# Redesigning a nanobody against an (S)-ureidoglycine aminohydrolase cupin domain-containing protein

Target, from Alphaproteobacteria: MATPSIVSFDSVSPEREESLPAAEKLISGTPHQLTENIYEGASGKFFTGFWSSDIGKWHVNYDGEEEFCHILEGEIILTSTEGEAQEFRAGDRFVVPAGFTGTWETVVPCKKLYVISLVG

Starting nanobody (numbered sequentially, not by an antibody scheme): QVQLQESGGGLVQAGGSLRLSCKASGIALSRLRTTWYRQAPGKERELVALISSQGYIRTVDSVKGRFTISRDNVQNTVYLEMNNLKPEDTAVYYCNALHIPELDRYWGQGTQVTVSS

Predicted starting complex, target first:
Amino acid sequence: MATPSIVSFDSVSPEREESLPAAEKLISGTPHQLTENIYEGASGKFFTGFWSSDIGKWHVNYDGEEEFCHILEGEIILTSTEGEAQEFRAGDRFVVPAGFTGTWETVVPCKKLYVISLVG
Amino acid sequence: QVQLQESGGGLVQAGGSLRLSCKASGIALSRLRTTWYRQAPGKERELVALISSQGYIRTVDSVKGRFTISRDNVQNTVYLEMNNLKPEDTAVYYCNALHIPELDRYWGQGTQVTVSS
């Protein structure tokens, strides 16, 4: 049995996946998204890569996952269903804990480095 | 529009086998994490097995060695091979596909598996 190799982001050429939020989740704008998923762990529970979004707002539900975000460009607002809002911009780091429900709004076109862990 | 259709459920005697299928349209399952869940009457939905976009597989301990998940990219279908079925495997089985990091999730309607003793 061999020790698995370290995966450098620089050595990966991920496919770029374009998307929009599901129509039923969209609140405003036409937030075109690009995803470059760099690495998926052998357990199927760990994902990391880059994601970008144009201006827009949509509902999010972190049922069964938690996410570390490092904002590389732009500005976003996360608002909980309880009304608590927090603003994040380039250089900021935060965690969206499992169970969070609310909205993501891209107010300045953004890019993030993400790490997602599935719970359960 | 993305749709998932489960099939292959039915009534089977204990010790028997079934093969469930989750066929997708509108999106390629090779780009998604696909998970089989099940829900027995009066119980919470529980994960059974998953296959990642890159082909990594996880199966929960309670069905390990009896259930096998696989994906056919040509047919755009994920399978759950269920062997040595037991009455406690009786449940509605649901296919779930997840697109990361958009966190968009797609669910099928479910397929009933009933295992009689």

Every structure and outcome here was computed, and none was measured.

## Trial 1: p.Asp104Ile

Binder Asp104, in CDR3, had no assignable contacts because the starting nanobody could not be placed reliably on the target. With p.Asp104Ile, predicted binding went down relative to this parent sequence. The variant's position was also uncertain, so contacts could not explain the result.

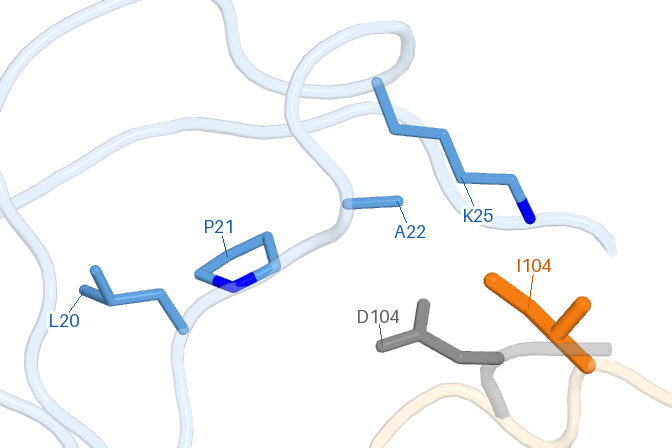
Binder p.Asp104Ile with target Leu20, Pro21, Ala22 and Lys25, showing the old side chain in gray, the new one in orange and target residues in blue. The close-ups each come from a single predicted structure, whose polar contacts are dashed; the discussion ignores those that don't recur across predictions.

## Trial 2: p.Ser53Pro

Binder Ser53, in CDR2, likewise had no known partners. Of the parent sequence and the p.Ser53Pro variant, the better predicted binder was the variant, which became the new parent. The nanobody now had a defined position, although Pro53 only grazed target Glu40. Proline restricts the backbone, so it may have helped by steadying the loop.

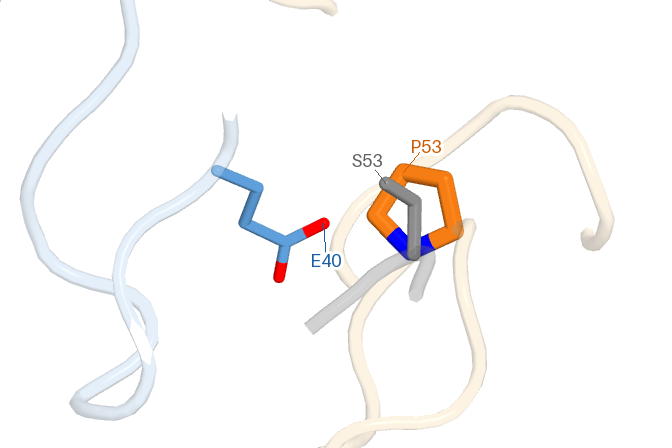
Binder p.Ser53Pro with target Glu40.

## Trial 3: p.Leu103Lys

Binder Leu103, in CDR3, packed against target Tyr62 and Glu65. The p.Leu103Lys change was predicted to weaken binding greatly. The variant had no dependable placement. Despite the nearby acid, a flexible, charged side chain apparently could not replace leucine's compact nonpolar surface.

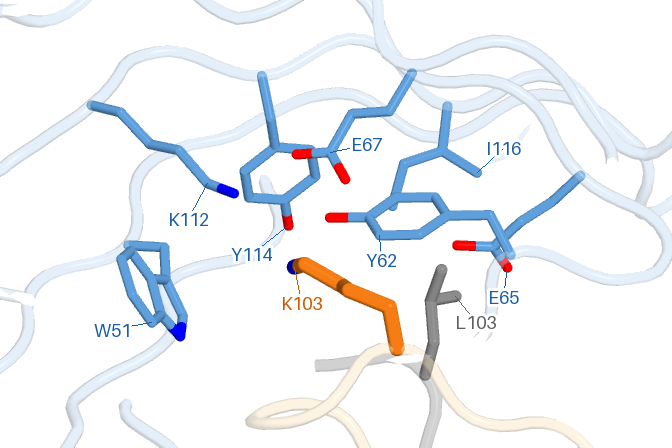
Binder p.Leu103Lys with target Tyr62, Glu65, Glu67 and Lys112.

## Trial 4: p.Ile100Phe

Binder Ile100, in CDR3, rested on target Phe47. The predicted affinity conferred by p.Ile100Phe trailed far behind that of the parent sequence. No clear binding mode remained. Phenylalanine is also hydrophobic, so its larger, flat shape was the likelier problem.

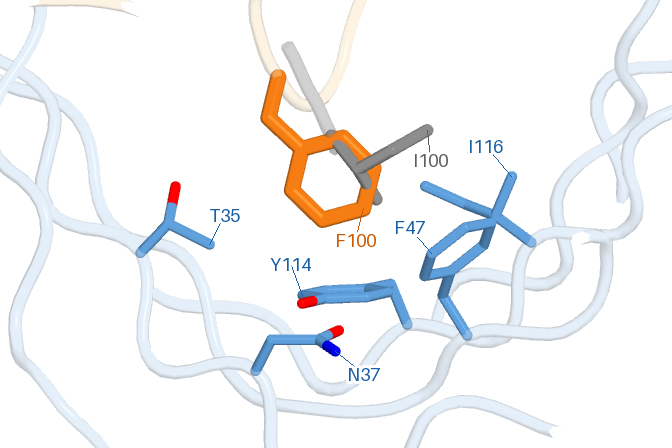
Binder p.Ile100Phe with target Phe47, Tyr114 and Ile116.

## Trial 5: p.Leu103Tyr

This trial replaced binder Leu103, the partner of target Tyr62 and Glu65, with an aromatic residue. With p.Leu103Tyr, predicted binding fell steeply below the parent's. The complex became uncertain. Taken with the lysine result, this suggested a site suited to a medium-sized aliphatic side chain.

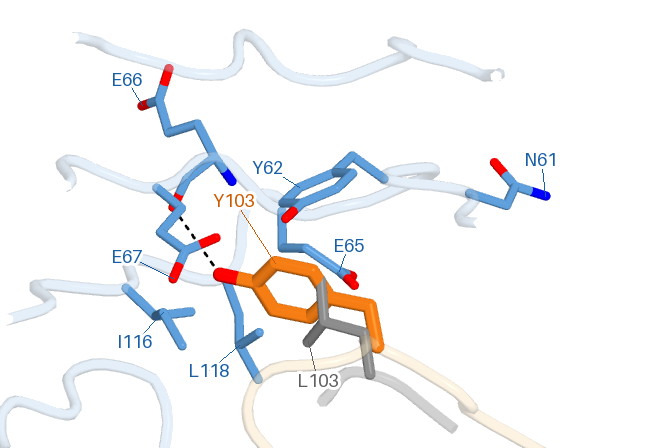
Binder p.Leu103Tyr with target Asn61, Tyr62 and Glu65.

## Trial 6: p.Ile100Asp

Here an acid replaced binder Ile100, which lay against target Phe47. Between the parent sequence and the p.Ile100Asp variant, the parent was by far the better predicted binder. The variant could not be positioned reliably. Burying a carboxylate is costly, and this position seemed to need both nonpolar character and the right shape.

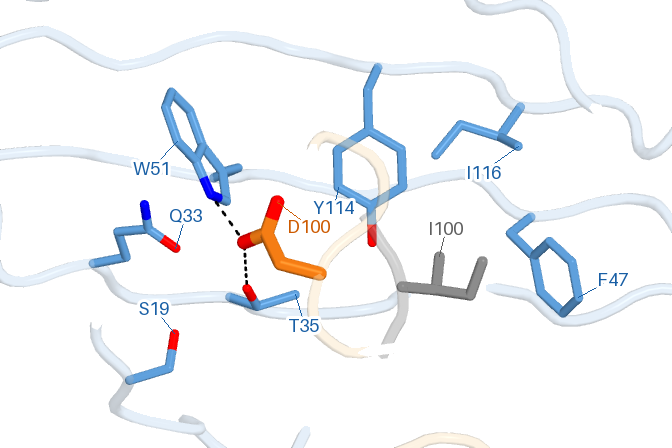
Binder p.Ile100Asp with target Phe47, Trp51, Tyr114 and Ile116.

## Trial 7: p.Leu98Ile

Binder Leu98, in CDR3, packed against target Leu118. The p.Leu98Ile change weakened predicted binding. It also left the nanobody's placement in doubt. Isoleucine is the same size as leucine but branches nearer the backbone, which may have disturbed the loop.

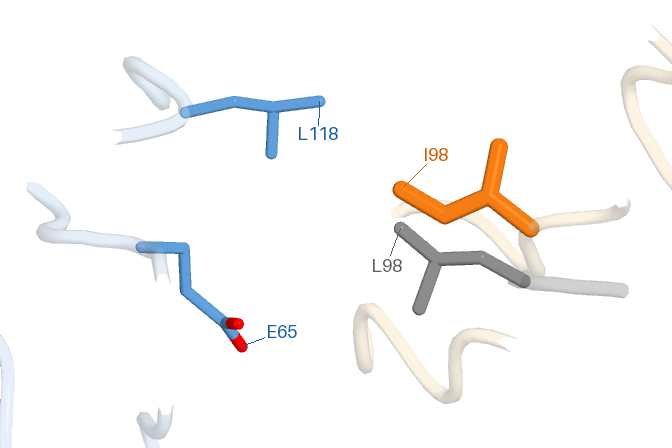
Binder p.Leu98Ile with target Glu65 and Leu118.

## Trial 8: p.Pro101Arg

Binder Pro101, in CDR3, nestled against target Thr35, Trp51 and Tyr114. The affinity expected from p.Pro101Arg fell far short of the parent's. No trustworthy complex emerged. A long, charged side chain probably fitted poorly where a small, rigid ring had met aromatic residues.

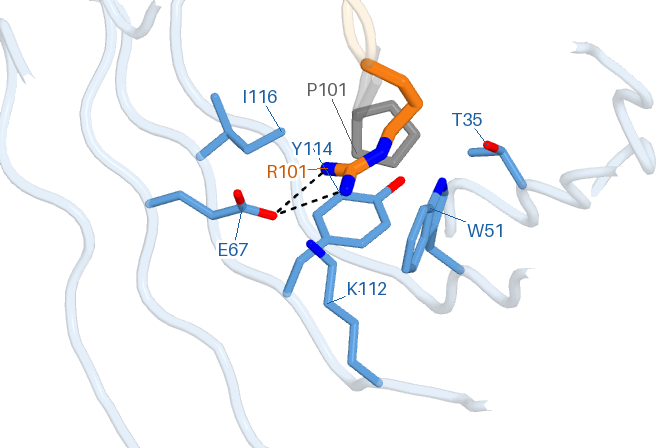
Binder p.Pro101Arg with target Thr35, Trp51 and Tyr114.

## Trial 9: p.Tyr56Arg

Binder Tyr56, in CDR2, lay along the target loop of Ala42, Ser43 and Gly44 and hydrogen-bonded to the backbone of Ala42. With p.Tyr56Arg, computed binding dropped relative to the parent sequence. The variant's contacts could not be established. These small, uncharged target residues may have favored a nonpolar surface over a charge.

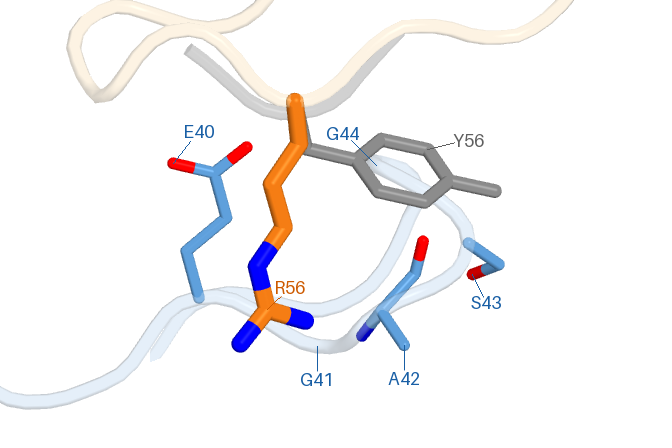
Binder p.Tyr56Arg, with the variant overlaid on the parent's pose, beside target Glu40 through Gly44.

## Trial 10: p.Asp104Trp

In the current parent sequence, binder Asp104 formed a salt bridge with target Lys25. Of the parent and the p.Asp104Trp variant, the parent was predicted to bind better. The variant lacked a settled position. Neither tryptophan nor the earlier isoleucine can pair with lysine's charge, which suggested that the acid mattered.

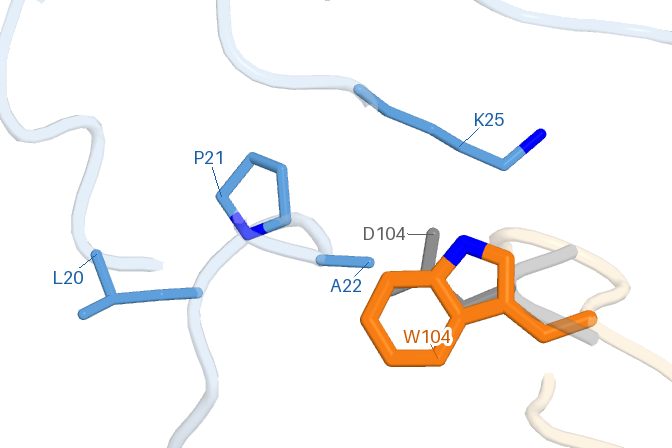
Binder p.Asp104Trp with target Leu20, Pro21, Ala22 and Lys25.

## Trial 11: p.Glu102Leu

Binder Glu102, in CDR3, hydrogen-bonded to target Ser19 and Thr35 and packed against Trp51. The p.Glu102Leu change strengthened predicted binding and was carried forward.

Leu102 made only light contact with target Ser19, Gln33, Thr35 and Trp51. Binder Ile100 gained packing against target Ile116, while binder Leu98 switched from target Leu118 to Glu65. The lost hydrogen bonds may never have repaid the cost of stripping water from a charge beside tryptophan.

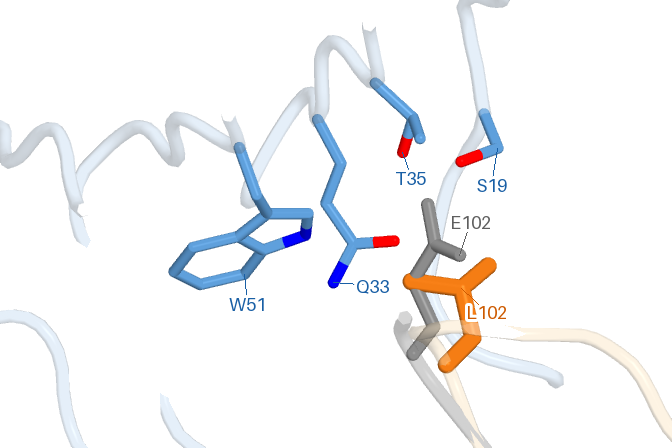
Binder p.Glu102Leu with target Ser19, Gln33, Thr35 and Trp51.

## Trial 12: p.Arg105Asn

Binder Arg105, in CDR3, formed a salt bridge with target Glu65 and a hydrogen bond to the backbone of Asn61. The predicted affinity of the p.Arg105Asn variant lagged far behind the parent's.

Asn105 held no lasting contact, and the nanobody shifted. Among other rearrangements, binder Arg31 lost its salt bridge to target Glu17, and target Glu40 traded a hydrogen bond from binder Ser52 for a salt bridge with binder Arg33. Arginine's reach and charge had probably anchored the orientation.

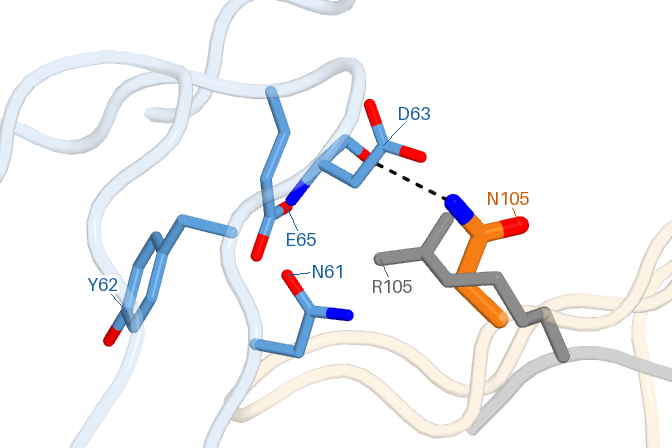
Binder p.Arg105Asn with target Asn61, Tyr62, Asp63 and Glu65.

## Trial 13: p.Arg33Leu

Binder Arg33, in CDR1, hydrogen-bonded to the backbone of target Gly44 and packed against Phe47 and Leu118. With p.Arg33Leu, predicted binding rose, and the variant became the parent sequence. Leu33 merely brushed target Gly44 and Leu118. The benefit therefore probably came from removing a charge from hydrophobic surroundings.

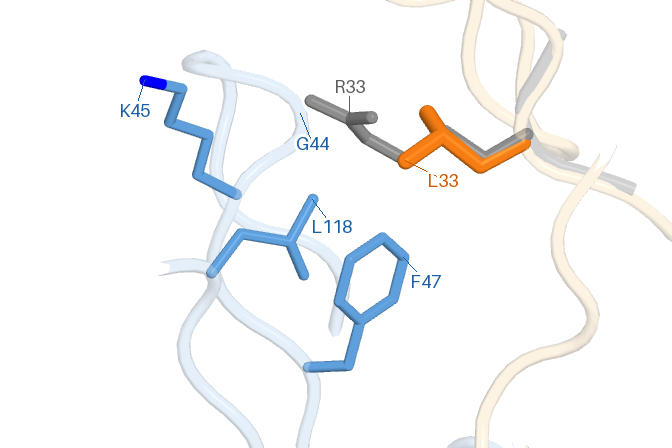
Binder p.Arg33Leu with target Gly44, Phe47 and Leu118.

## Trial 14: p.Pro53Lys

Binder Pro53 lightly touched target Glu40 and Phe47. Of the parent sequence and the p.Pro53Lys variant, the stronger predicted binder was the parent.

Lys53 formed a salt bridge with target Glu17. Binder Arg58 gained packing against target Ser43, but binder Tyr56 lost its packing against target Ala42. As with serine, the comparison suggested that proline's hold on the loop was worth more than a polar side chain.

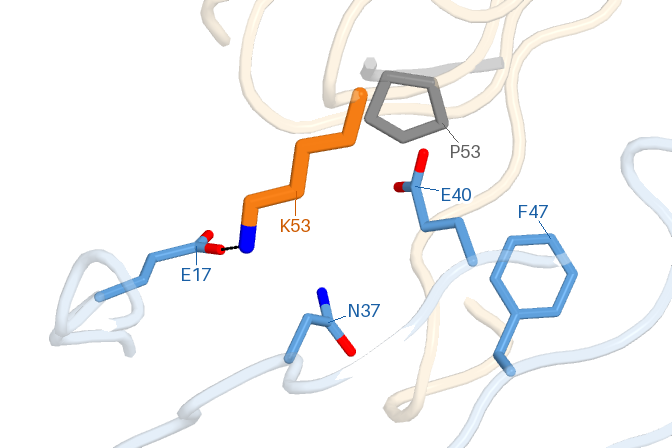
Binder p.Pro53Lys with target Glu17, Glu40 and Phe47.

## Trial 15: p.Pro101Ala

This trial trimmed binder Pro101, which sat against target Thr35, Trp51 and Tyr114. The p.Pro101Ala change sharply weakened predicted binding.

Ala101 kept only target Thr35. Binder Leu33 gained packing against target Leu118, and binder Arg105 moved its hydrogen bond from the backbone of target Asn61 to that of Asp63. With smaller and larger replacements both disfavored, proline seemed to supply the fit against the aromatic rings and perhaps the loop's shape.

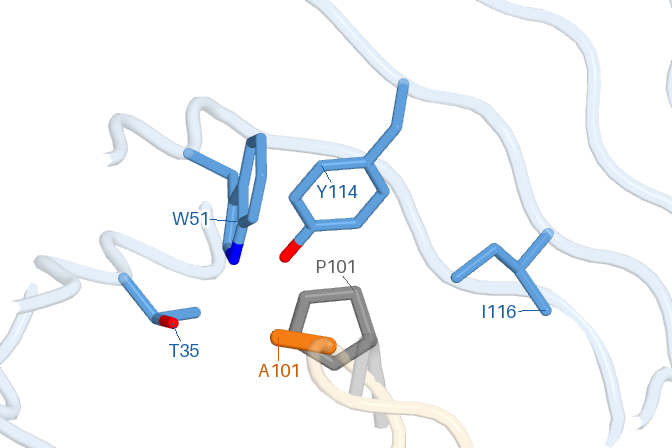
Binder p.Pro101Ala with target Thr35, Trp51 and Tyr114.

## Trial 16: p.Tyr56Ile

By now, binder Tyr56 packed against target Glu40, Gly41 and Ala42. The predicted affinity conferred by p.Tyr56Ile exceeded that of the parent sequence, and the change was kept. Ile56 packed only against target Ala42, so added contact did not explain the gain. A compact nonpolar residue may have suited this loop better than either tyrosine or arginine.

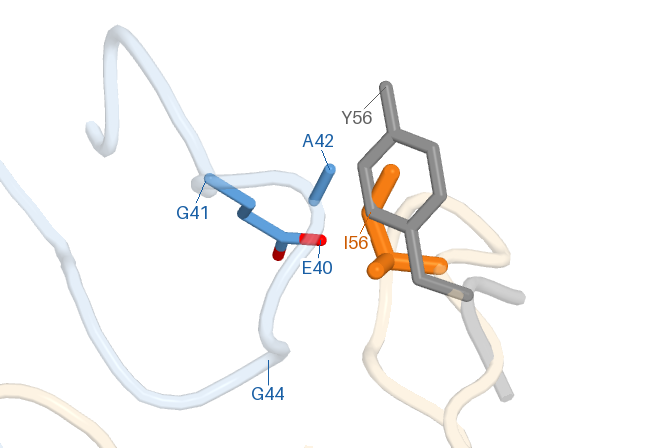
Binder p.Tyr56Ile with target Glu40, Gly41, Ala42 and Gly44.

## Trial 17: p.Leu103Lys

Binder Leu103 still packed against target Tyr62 and Glu65 in the updated parent sequence. With p.Leu103Lys, predicted binding went down.

This time the complex stayed defined. Lys103 packed against target Tyr62 and formed salt bridges with Glu65 and Glu67, but came close to the positive Lys112. Binder Ile100 gained contact with target Leu118, as did binder Arg105 with target Asp63. However, binder Pro101 and Leu102 lost their packing against target Trp51, and binder Leu33 against target Phe47. Repulsion and lost hydrophobic packing probably outweighed the new charge pairs.

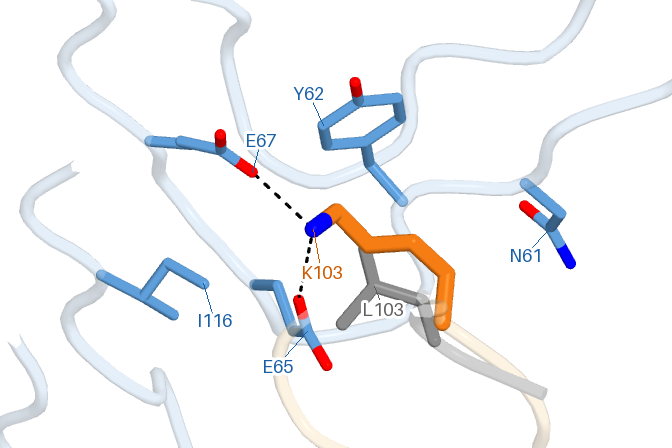
Binder p.Leu103Lys with target Tyr62, Glu65 and Glu67.

## Trial 18: p.Ser52Thr/p.Arg58Asn

In CDR2, binder Ser52 hydrogen-bonded to target Glu40, while binder Arg58 packed against target Ser43, near the like charge of Lys45. Of the parent sequence and the p.Ser52Thr/p.Arg58Asn variant, the variant was predicted to bind better and became the new parent.

Thr52 kept the hydrogen bond and added packing against target Glu40, Gly44 and Phe47. Asn58 stayed against target Ser43 and hydrogen-bonded to its backbone, and binder Leu50 gained packing against target Lys45. Both the added methyl group and the relief of repulsion were plausible contributors, but neither change was tested alone.

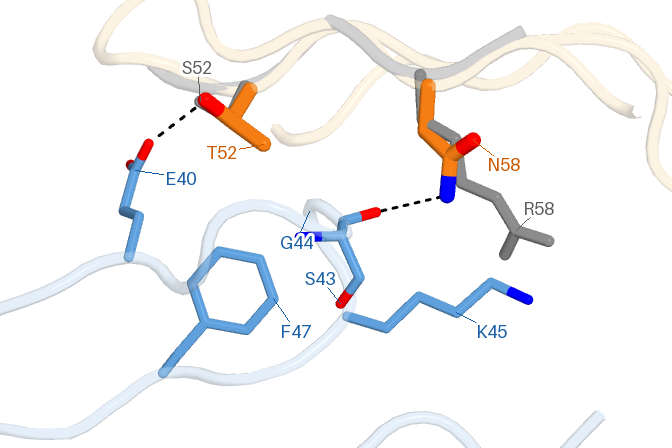
Binder p.Ser52Thr/p.Arg58Asn with target Glu40, Ser43, Gly44, Lys45 and Phe47.

## Trial 19: p.Gln54Gly

Binder Gln54, in CDR2, packed against target Glu40 and hydrogen-bonded to it through its own backbone. The p.Gln54Gly change left predicted binding essentially unchanged and was not adopted. Gly54 lost the packing but retained the backbone hydrogen bond, suggesting that the side chain contributed little.

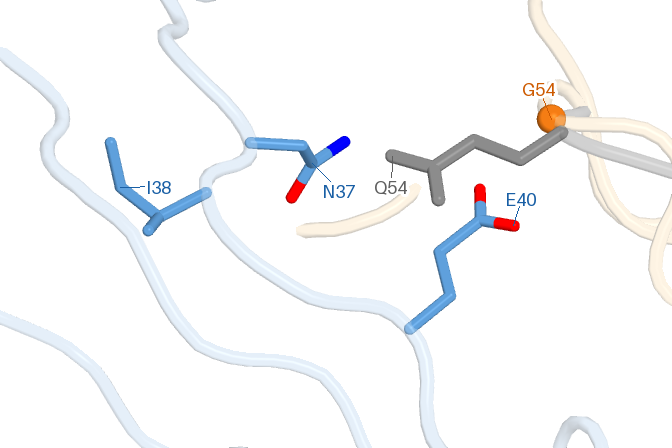
Binder p.Gln54Gly with target Asn37, Ile38 and Glu40.

## The final design

The best design carried p.Arg33Leu/p.Ser52Thr/p.Ser53Pro/p.Tyr56Ile/p.Arg58Asn/p.Glu102Leu. It was predicted to bind far better than the starting nanobody, with a confidently modelled interface.

Final sequence: QVQLQESGGGLVQAGGSLRLSCKASGIALSRLLTTWYRQAPGKERELVALITPQGIINTVDSVKGRFTISRDNVQNTVYLEMNNLKPEDTAVYYCNALHIPLLDRYWGQGTQVTVSS

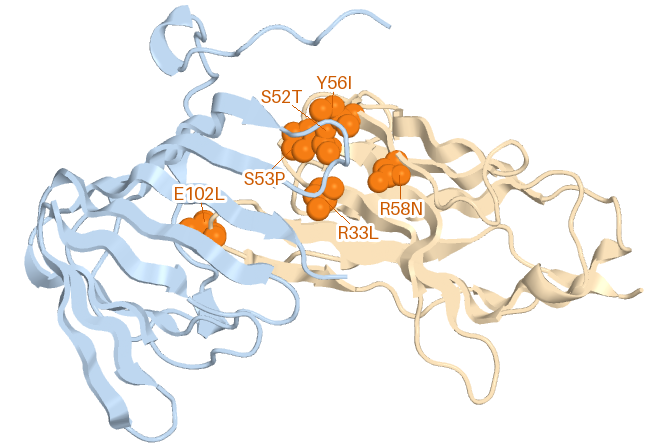
The whole final complex, with the target in pale blue, the binder in pale orange and side chains that differ from the start as orange spheres.

## What this target wants from a binder

The predictions favored a closely fitted, nonpolar CDR3 core. Binder Ile100 met target Phe47 and Ile116, binder Pro101 met target Thr35, Trp51 and Tyr114, and binder Leu103 met target Tyr62 and Glu65. Leucine was also preferred at binder positions 98, 102 and 33, the last resting on target Phe47 and Leu118. Beside this core, the predictions favored keeping binder Asp104 paired with target Lys25, and binder Arg105 with target Glu65.

In CDR2, they favored proline at 53, a compact hydrophobic residue at 56, and the combination of Thr52 and Asn58 for hydrogen bonds to target Glu40 and Ser43. Binder position 54 appeared to act mainly through its backbone.

The predictions argued against charges at binder positions 33, 56 and 100 through 103, aromatic rings at 100 and 103, and replacing Pro101. Neither new lysine improved predicted binding, even when it formed salt bridges.